# Nanobody substitutions at a helix end of an ArsR family regulator

A glutamate at the end of a helix, just before a short loop, marks the site examined here. The target is an ArsR family transcriptional regulator from Gammaproteobacteria, and the binder is a 122-residue nanobody. All structures and binding outcomes described here are computed predictions, not measurements.

Target sequence: MSLNPTDLFNLLADETRLRSLLLMQAEGELCVCELTHALEMSQPKVSRHLAALRHYQVVRTRRESNWIYYRLSPELPEWAAEILKTADRAASRTEPYTTDRGRLNTAPSRAECLDSA

Starting nanobody: AVQLQASGGGFVQPGGSLRLSCAASGFTISDYYMGWFRQAPGKEREFVSYISRFRGQPYYEDSVKGRFTISRDNSKNTVYLQMNSLRAEDTATYYCAADELGWMRSESYLYWGQGTQVTVSS

A model of the two together, with the target as the first chain:
């Protein structure tokens, strides 16, 4: 149940999960359709990776009306949050992460996020 | 040296408006989450709003949603909180804060400004 360092590093070793986390760190909260648009990946693929992140409590969900938003868990241990901040400093101005964030400017409206289960 | 300068507080009647400003120096505000917190006497400091560092996406505490608007002007390195339809329960000292992540807990923010008093009274 608790997150240990090996778990966190295993999660970060996947490019889809790292790109998803960096987008959430930049924006605060994102729904699945915003993530799929920014990453240019299918919703089933992105949803599987979000499920892994949620299982280890690295991210959590919030419902607002018909919307489900993902964000970094506010309960992350300080050591884990510092690792994620460090990863962001190393990556945020390099590709593919710069282009990922740019795509959010053309992301679908919030209404289109209702297609997620 | 990093500094945050909050201003714009004052006395206002219920239903009135105020705009708070938070001028930053020593860092670029678009690289950080910029947030507003408030503290009434005898209460814990509570989250009001933040604006994200990339697209400037706002987030609001439920009790202020629809009445308060957070915004920023990157050319002036300044964040604003437009407060409309003010109520007596909005009376508090308002603080601006900055951190690399968007927290709703005051203890997690790295940089803080001094407070500016907002008093809503007849």
């Amino acid at each position: 149940m608790s997150l240990n360092p090996t778990d966190l590093f295993n999660l970060l070793a996947d490019e889809t999960r790292l790109r998803s986390l960096l987008l959430m760190q930049a924006e605060g909260e994102l729904c699945v359709c915003e993530l799929t648009h920014a990453l240019e990946m299918s919703q089933p693929k992105v949803s599987r990776h979000l499920a892994a992140l949620r299982h280890y409590q690295v991210v959590r969900t919030r419902r607002e009306s018909n919307w489900i938003y993902y964000r970094l868990s506010p309960e992350l241990p300080e050591w884990a949050a510092e690792i994620l901040k460090t990863a962001d400093r190393a990556a945020s101005r390099t590709e593919p992460y710069t282009t990922d964030r740019g795509r959010l400017n053309t992301a679908p409206s919030r209404a289109e996020c209702l297609d997620s289960a | 040296a990093v500094q945050l300068q909050a201003s714009g507080g004052g006395f206002v009647q219920p239903g009135g408006s105020l705009r708070l400003s938070c001028a930053a120096s020593g860092f670029t505000i678009s690289d950080y989450y910029m947030g507003w917190f408030r503290q009434a006497p005898g209460k814990e400091r509570e989250f009001v709003s933040y604006i994200s560092r990339f697209r400037g996406q706002p987030y609001y505490e439920d009790s202020v949603k629809g009445r308060f608007t957070i915004s920023r002007d990157n050319s002036k390195n300044t964040v604003y909180l437009q407060m409309n339809s003010l109520r007596a329960e909005d009376t508090a000292t308002y603080y601006c804060a900055a951190d690399e992540l968007g927290w709703m807990r005051s203890e997690s923010y790295l940089y803080w400004g001094q407070g500016t008093q907002v008093t809503v009274s007849s």

Numbering runs sequentially along each chain, and residues belong to the nanobody unless assigned to the target. In the starting model, CDR2 lies against that glutamate, target Glu27, while Tyr33 of CDR1 hydrogen-bonds to the surrounding backbone. Asp31, Asp99 and Glu100 pair with target Arg93, Lys85 and Arg89, respectively. Each candidate is built on the running best, initially this design.

## R53Y and F54G

Flag on R53Y with F54G: a predicted affinity gain over the starting design. In CDR2, Tyr53 replaces the arginine's salt bridge to target Asp88 with a hydrogen bond and rests against target Ala26 and Arg101. Gly54 gives up the phenyl ring's contacts with target Glu27 and Arg101.

Both new residues form main-chain hydrogen bonds with the backbone of target Ala26. The Arg55 backbone also bonds to target Glu27, and Gln57 to target Arg110. A closer backbone fit may explain the gain, though this candidate cannot separate the substitutions. Both are carried forward.

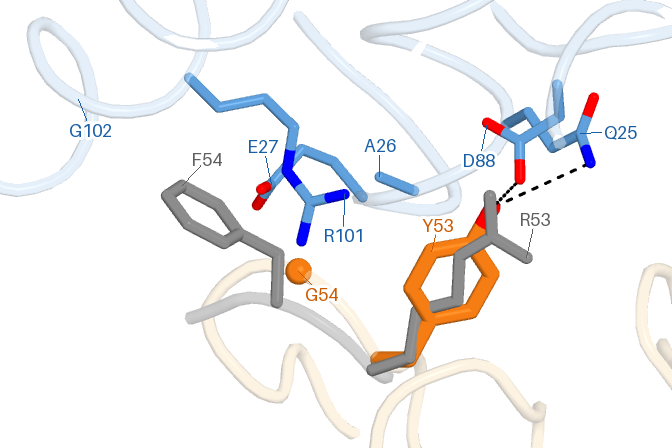
R53Y and F54G near target Ala26, Glu27, Asp88 and Arg101, with old side chains in gray, new ones in orange and target residues in blue. Only one of the repeated predictions is pictured each time, with dashes for its possible hydrogen bonds; the discussion ignores those that don't recur across predictions.

## S52M

Once S52M is made, the modelled interaction with the target is severely undermined. Ser52 of CDR2 sits against target Glu27 and hydrogen-bonds to the backbone of target Ala26 and Glu27. Methionine lacks the hydroxyl and probably needs more room than is available. The candidate cannot be placed reliably and is dropped.

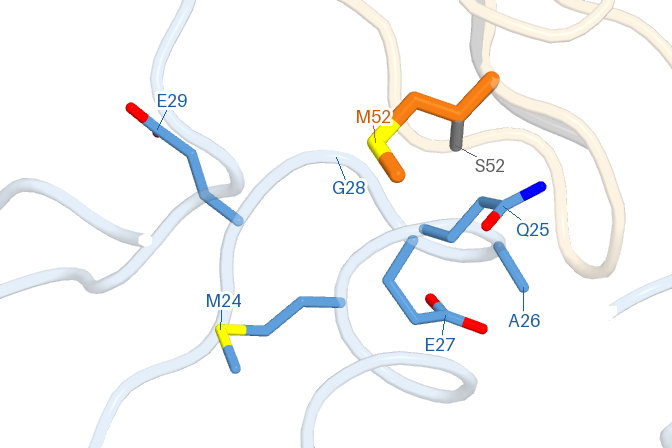
S52M laid onto the earlier design's pose, beside target Met24 through Glu29.

## S52E and Y53R

Taken as a pair, S52E and Y53R are predicted to leave the nanobody bound far less tightly than the running best. No dependable pose emerges. Glutamate at 52 would bring a negative charge beside target Glu27, and arginine removes the ring at 53. Either could contribute, and neither is kept.

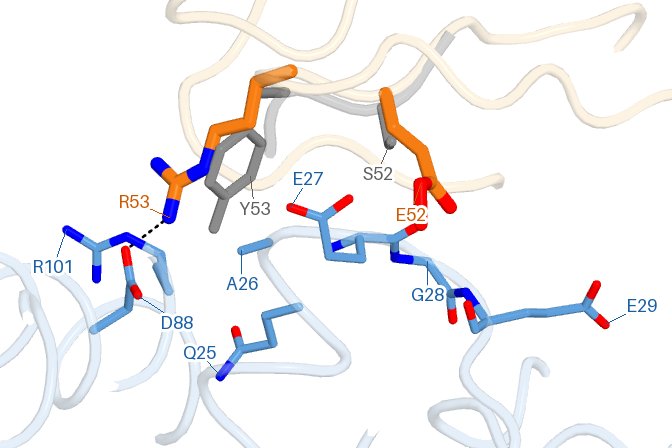
S52E and Y53R with target Ala26, Glu27, Asp88 and Arg101.

## Y33D and S52F

According to the prediction, the Y33D and S52F variant binds the target far worse than the running best. Tyr33 leans on target Gln25 and bonds to the backbone of target Gln25 and Gly28, whereas the shorter aspartate only grazes that glutamine. Phe52 contacts target Glu27 and Gly28 but lacks the serine's hydrogen bonds, and Tyr50 loses its bond to target Arg71. The new packing apparently cannot make up for these polar contacts, so the running best stands.

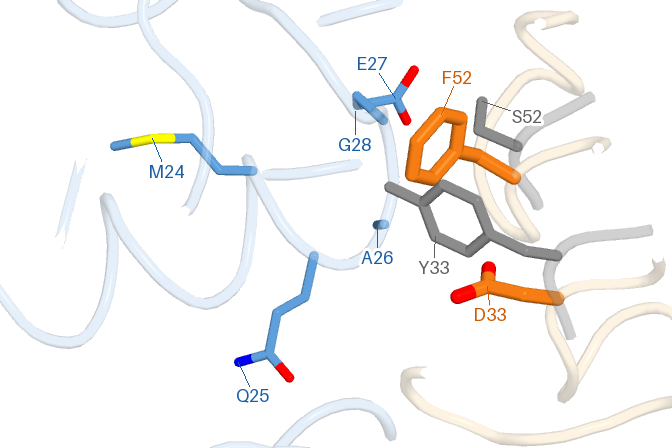
Y33D and S52F with target Gln25, Glu27 and Gly28.

## S52W

The computed binding call for S52W against the target is a large loss. The model finds no convincing placement, plausibly because an indole cannot fit where serine meets the target backbone. Ser52 stays.

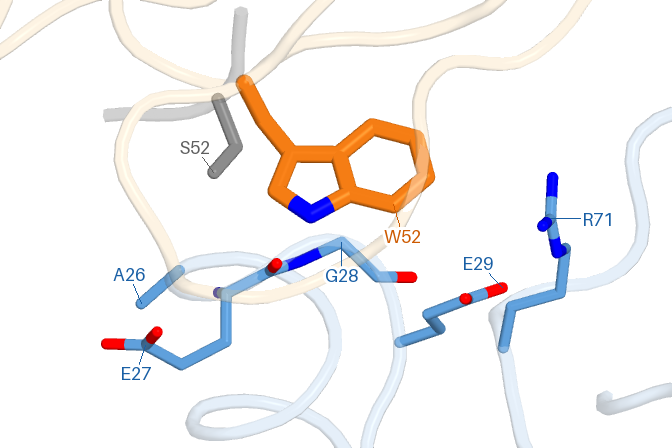
S52W with target Ala26 through Glu29 and Arg71.

## Y53R and R55G

The Y53R and R55G mutant is expected to bind the target much less avidly than the running best. Arg55 of CDR2 forms salt bridges with target Glu27 and Glu34, lies against target Leu104 and bonds to its backbone. Glycine can supply none of these side-chain contacts, and the Tyr53 ring disappears at the same time. The pose becomes uncertain, and the pair is discarded.

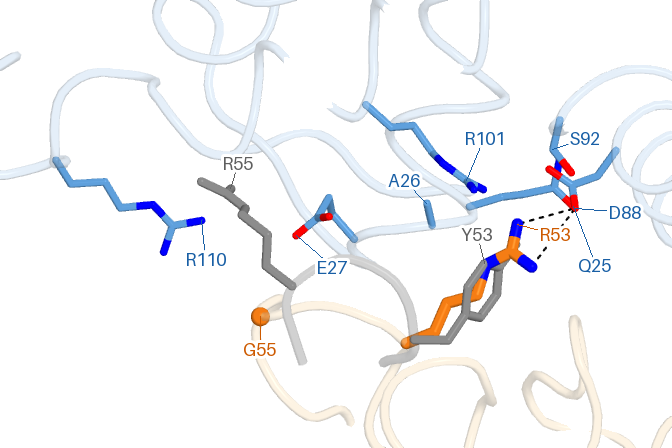
Y53R and R55G with target Ala26, Glu27, Asp88 and Arg110.

## R55N

Flag on R55N: a large predicted affinity loss. Asparagine would ease the like-charge encounter between Arg55 and target Arg110, yet no reliable complex results. Short and neutral, it cannot reproduce the salt bridges to the two target glutamates, which suggests that arginine's reach and charge outweigh the repulsion. Arg55 is retained.

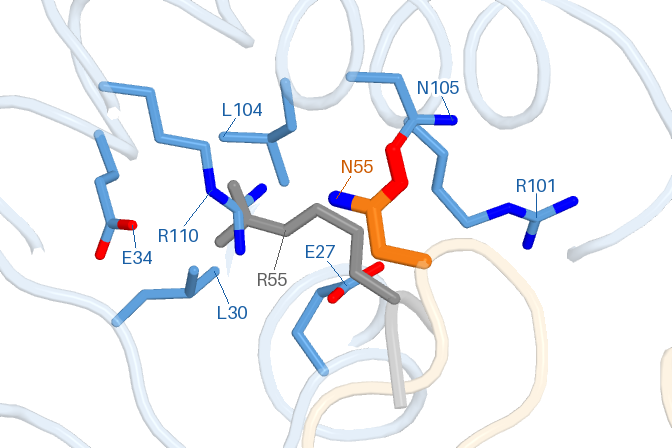
R55N with target Glu27, Glu34, Leu104 and Arg110.

## S52R

Once S52R is made, the predicted interaction is greatly weakened. A positive charge might seem suited to target Glu27 and Glu29, but the candidate has no trustworthy pose and is set aside. As with the other large replacements, crowding and loss of the serine hydroxyl are likely causes.

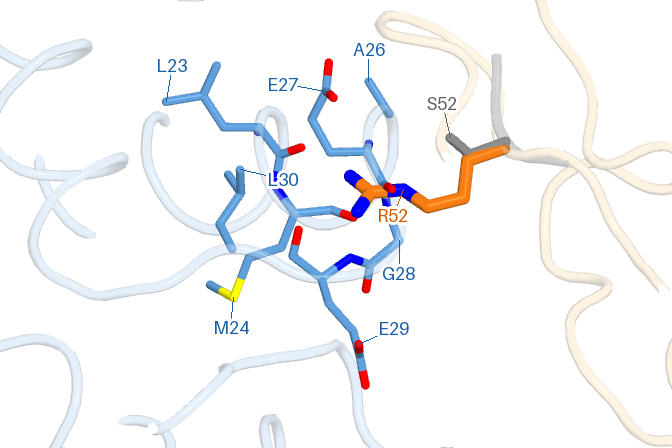
S52R laid onto the earlier design's pose, near target Ala26, Glu27 and Glu29.

## Q57S

Taken alone, the Q57S variant may well bind far less tightly than the running best, the model predicts. Gln57 of CDR2 hydrogen-bonds to target Arg110, which serine may be too short to reach. One bond hardly explains why the whole placement becomes uncertain, however. Glutamine stays.

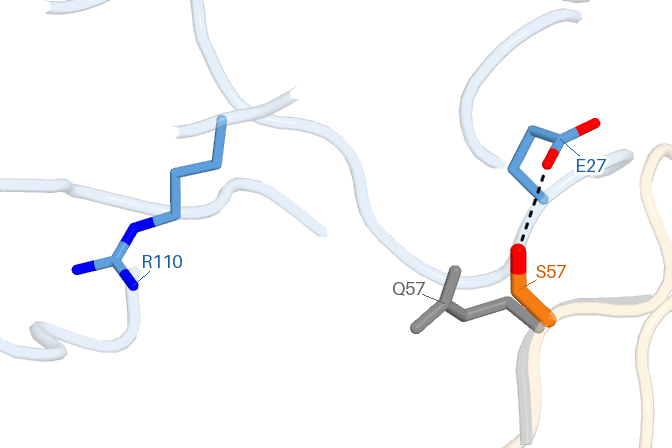
Q57S with target Glu27 and Arg110.

## Y53R and L101I

According to the prediction, the Y53R and L101I variant binds worse than the running best. In CDR3, Ile101 touches the same target residues as leucine, and Arg105 gains a bond to the backbone of target Leu76. Arg53 recovers its salt bridge to target Asp88, but the main-chain bonds from positions 53 to 55 to target Ala26 and Glu27 vanish, as does the Asp31 salt bridge. The recovered charge pair seems a poor exchange for these, and the candidate is not kept.

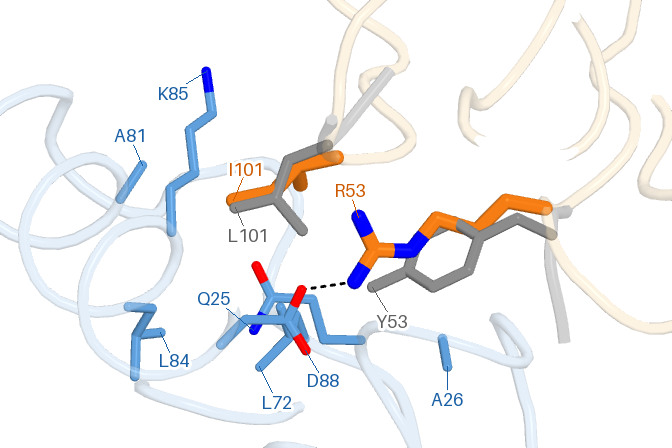
Y53R and L101I with target Ala26, Leu72, Lys85 and Asp88.

## L101I

The computed binding call for L101I by itself is a gain. Both isomers nestle against target Gln25, Leu72, Ala81 and Lys85, so the contacts do not explain the difference, although β-branching may suit this partly nonpolar patch. The result points to Y53R as the liability in the preceding candidate. L101I joins the running best.

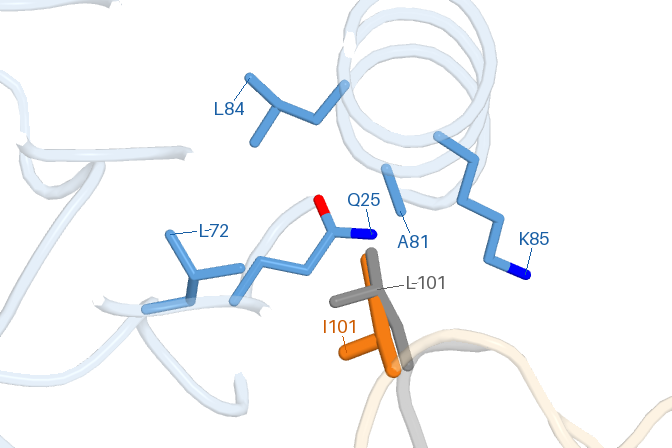
L101I with target Gln25, Leu72, Ala81, Leu84 and Lys85.

## G54F

The G54F mutant should, by prediction, bind less avidly than the running best. The restored phenylalanine keeps the main-chain bond to target Ala26 and adds packing against target Ala26, Arg101 and Leu104. However, Tyr53 loses its hydrogen bonds to target Gln25 and Ala26, and the Arg55 backbone releases target Glu27. Glycine, which is retained, probably helps by letting its neighbours settle against the helix end.

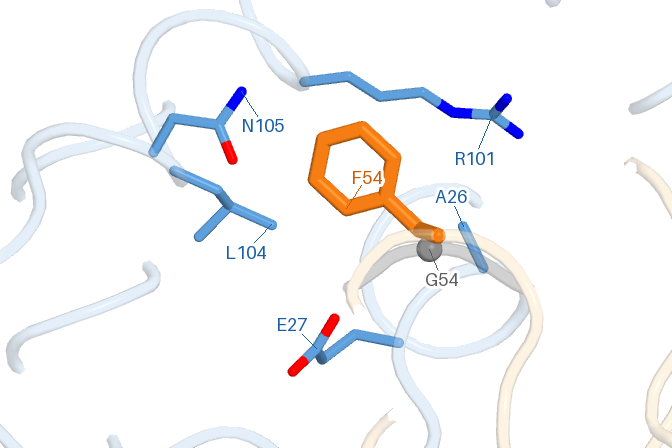
G54F with target Ala26, Glu27, Arg101 and Leu104.

## D31L and D99Y

Flag on D31L with D99Y: a large loss of modelled affinity. Asp31 in CDR1 and Asp99 in CDR3 form salt bridges with target Arg93 and Lys85, while neither replacement holds a lasting contact. Tyr53 also loses its bond to target Gln25, and new Tyr59 contacts with target Gly28 and Glu29 do not compensate. Charge pairing appears important, though each aspartate's share is unknown. Both aspartates stay.

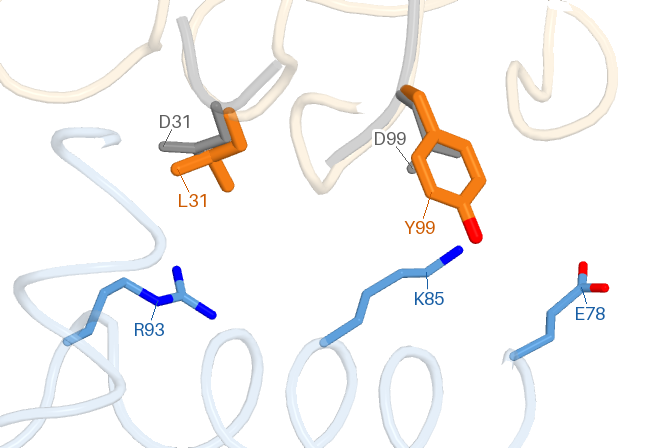
D31L and D99Y with target Glu78, Lys85 and Arg93.

## Q57I

Once Q57I is made, the computed interaction with the target is undermined. In the current running best, Gln57 only brushes target Glu27 and Arg110. Isoleucine keeps just the marginal contact with the glutamate, and Tyr53 loses its bond to target Gln25. These small changes leave the cause unclear, and the substitution is dropped.

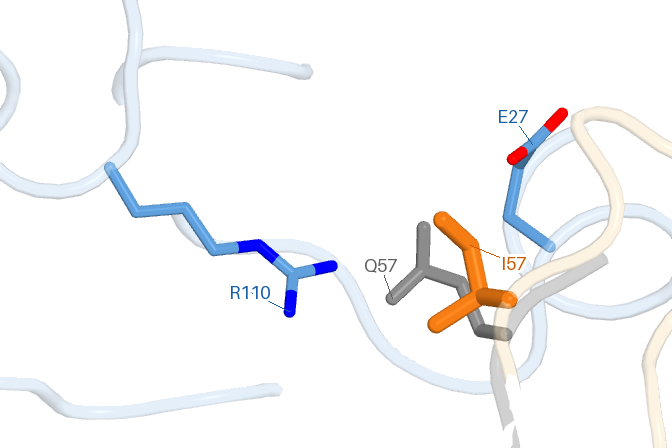
Q57I with target Glu27 and Arg110.

## G54S and S106V

Taken together, G54S and S106V are expected to give much looser binding than the running best. The model cannot settle on a pose. A side chain at 54 may disturb the backbone fit around target Ala26, while Ser106 of CDR3 has no persistent target contact to lose. An indirect effect of valine remains possible, and neither substitution is kept.

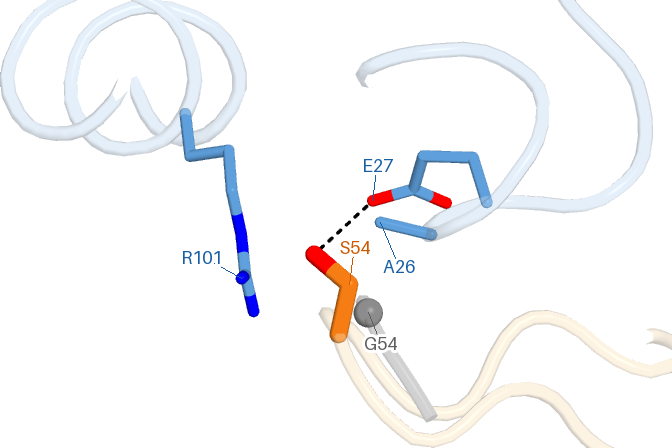
G54S with target Ala26, Glu27 and Arg101.

## S52G

According to the prediction, the S52G variant binds far worse than the running best. Glycine loses the serine's packing and hydrogen bond at target Glu27 and scarcely reaches target Ala26. Tyr53 also loses its main-chain bond to that alanine. Smallness alone therefore seems insufficient, and the hydroxyl probably helps to seat the loop. Ser52 remains.

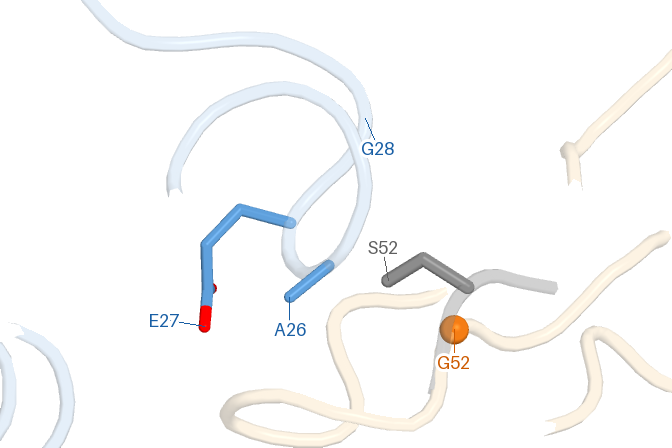
S52G with target Ala26, Glu27 and Gly28.

## Y53I

The predicted binding call for Y53I is a large loss. Tyr53 lies on target Ala26, pairs with its backbone and hydrogen-bonds to target Gln25. Isoleucine has neither ring nor hydroxyl, and its branching may hinder the close main-chain approach. No credible pose is obtained, so tyrosine stays.

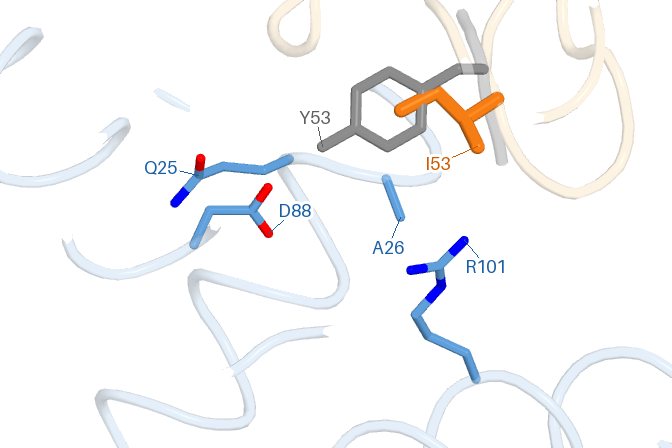
Y53I with target Gln25, Ala26, Asp88 and Arg101.

## G54H and Q57N

The G54H and Q57N mutant is expected to bind far less avidly than the running best. Histidine adds bulk where Gly54 meets target Ala26, and asparagine shortens the side chain near target Arg110. The complex is not modelled with confidence. Single substitutions at both positions have already fared poorly, so either could be responsible, and both are discarded.

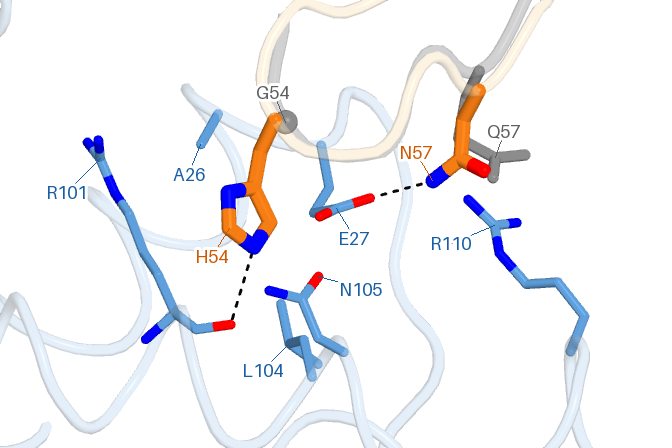
G54H and Q57N with target Ala26, Glu27, Leu104 and Arg110.

## M104E

Flag on M104E: a large predicted affinity gain. Met104 of CDR3 has no stable contact with the target, whereas glutamate forms a salt bridge with Arg71 on a target strand. Tyr59 gains hydrogen bonds to the backbone of target Glu27 and Glu29 and rests on target Gly28. Meanwhile, Tyr50 loses its bond to target Arg71, and Tyr53 its bond to target Gln25. The new charge pair and the closer Tyr59 fit plausibly outweigh these losses, and M104E is carried forward.

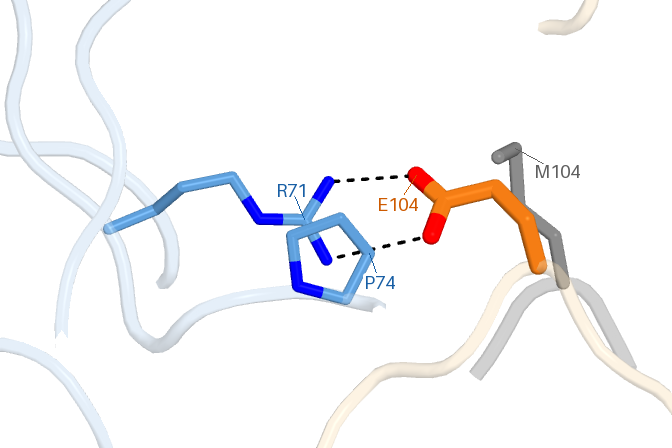
M104E with target Arg71 and Pro74.

## R53Y, F54G, L101I and M104E combined

The best design overall carries these four substitutions. It is predicted to bind far better than the starting nanobody, and its interface is modelled with confidence.

Final nanobody: AVQLQASGGGFVQPGGSLRLSCAASGFTISDYYMGWFRQAPGKEREFVSYISYGRGQPYYEDSVKGRFTISRDNSKNTVYLQMNSLRAEDTATYYCAADEIGWERSESYLYWGQGTQVTVSS

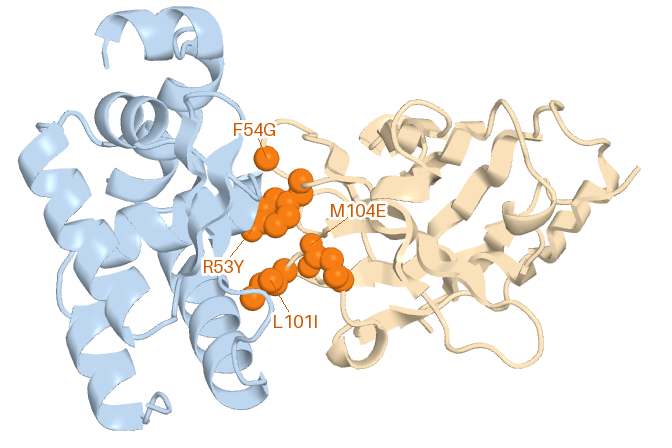
The whole final complex, with the target in pale blue, the nanobody in pale orange and side chains that differ from the start as orange spheres.

## What the predictions favor

The predictions favor a CDR2 that fits closely against target Gln25 through Glu29. This calls for a small hydroxyl side chain at 52, tyrosine at 53, glycine at 54 and a long, positive arginine at 55 to reach target Glu27 and Glu34. Tyr33 and Tyr59 add hydrogen bonds to the same stretch of target backbone. Glutamine is preferred at 57, for reasons its contacts leave unclear.

Around this core, the models favor acidic residues at 31, 99, 100 and 104, facing target Arg93, Lys85, Arg89 and Arg71, although only position 104 is tested alone. Nonpolar packing comes from Ile101 near target Leu72 and Ala81, and from the untested Trp103 against target Pro74, Leu76 and Ala81.

The changes to avoid are enlarging or removing the side chain at 52, placing arginine or isoleucine at 53, adding bulk at 54, making 55 short and neutral, and removing both aspartates at 31 and 99. At this site, extra packing or an extra salt bridge is predicted to be a poor trade when it costs CDR2 its main-chain hydrogen bonds.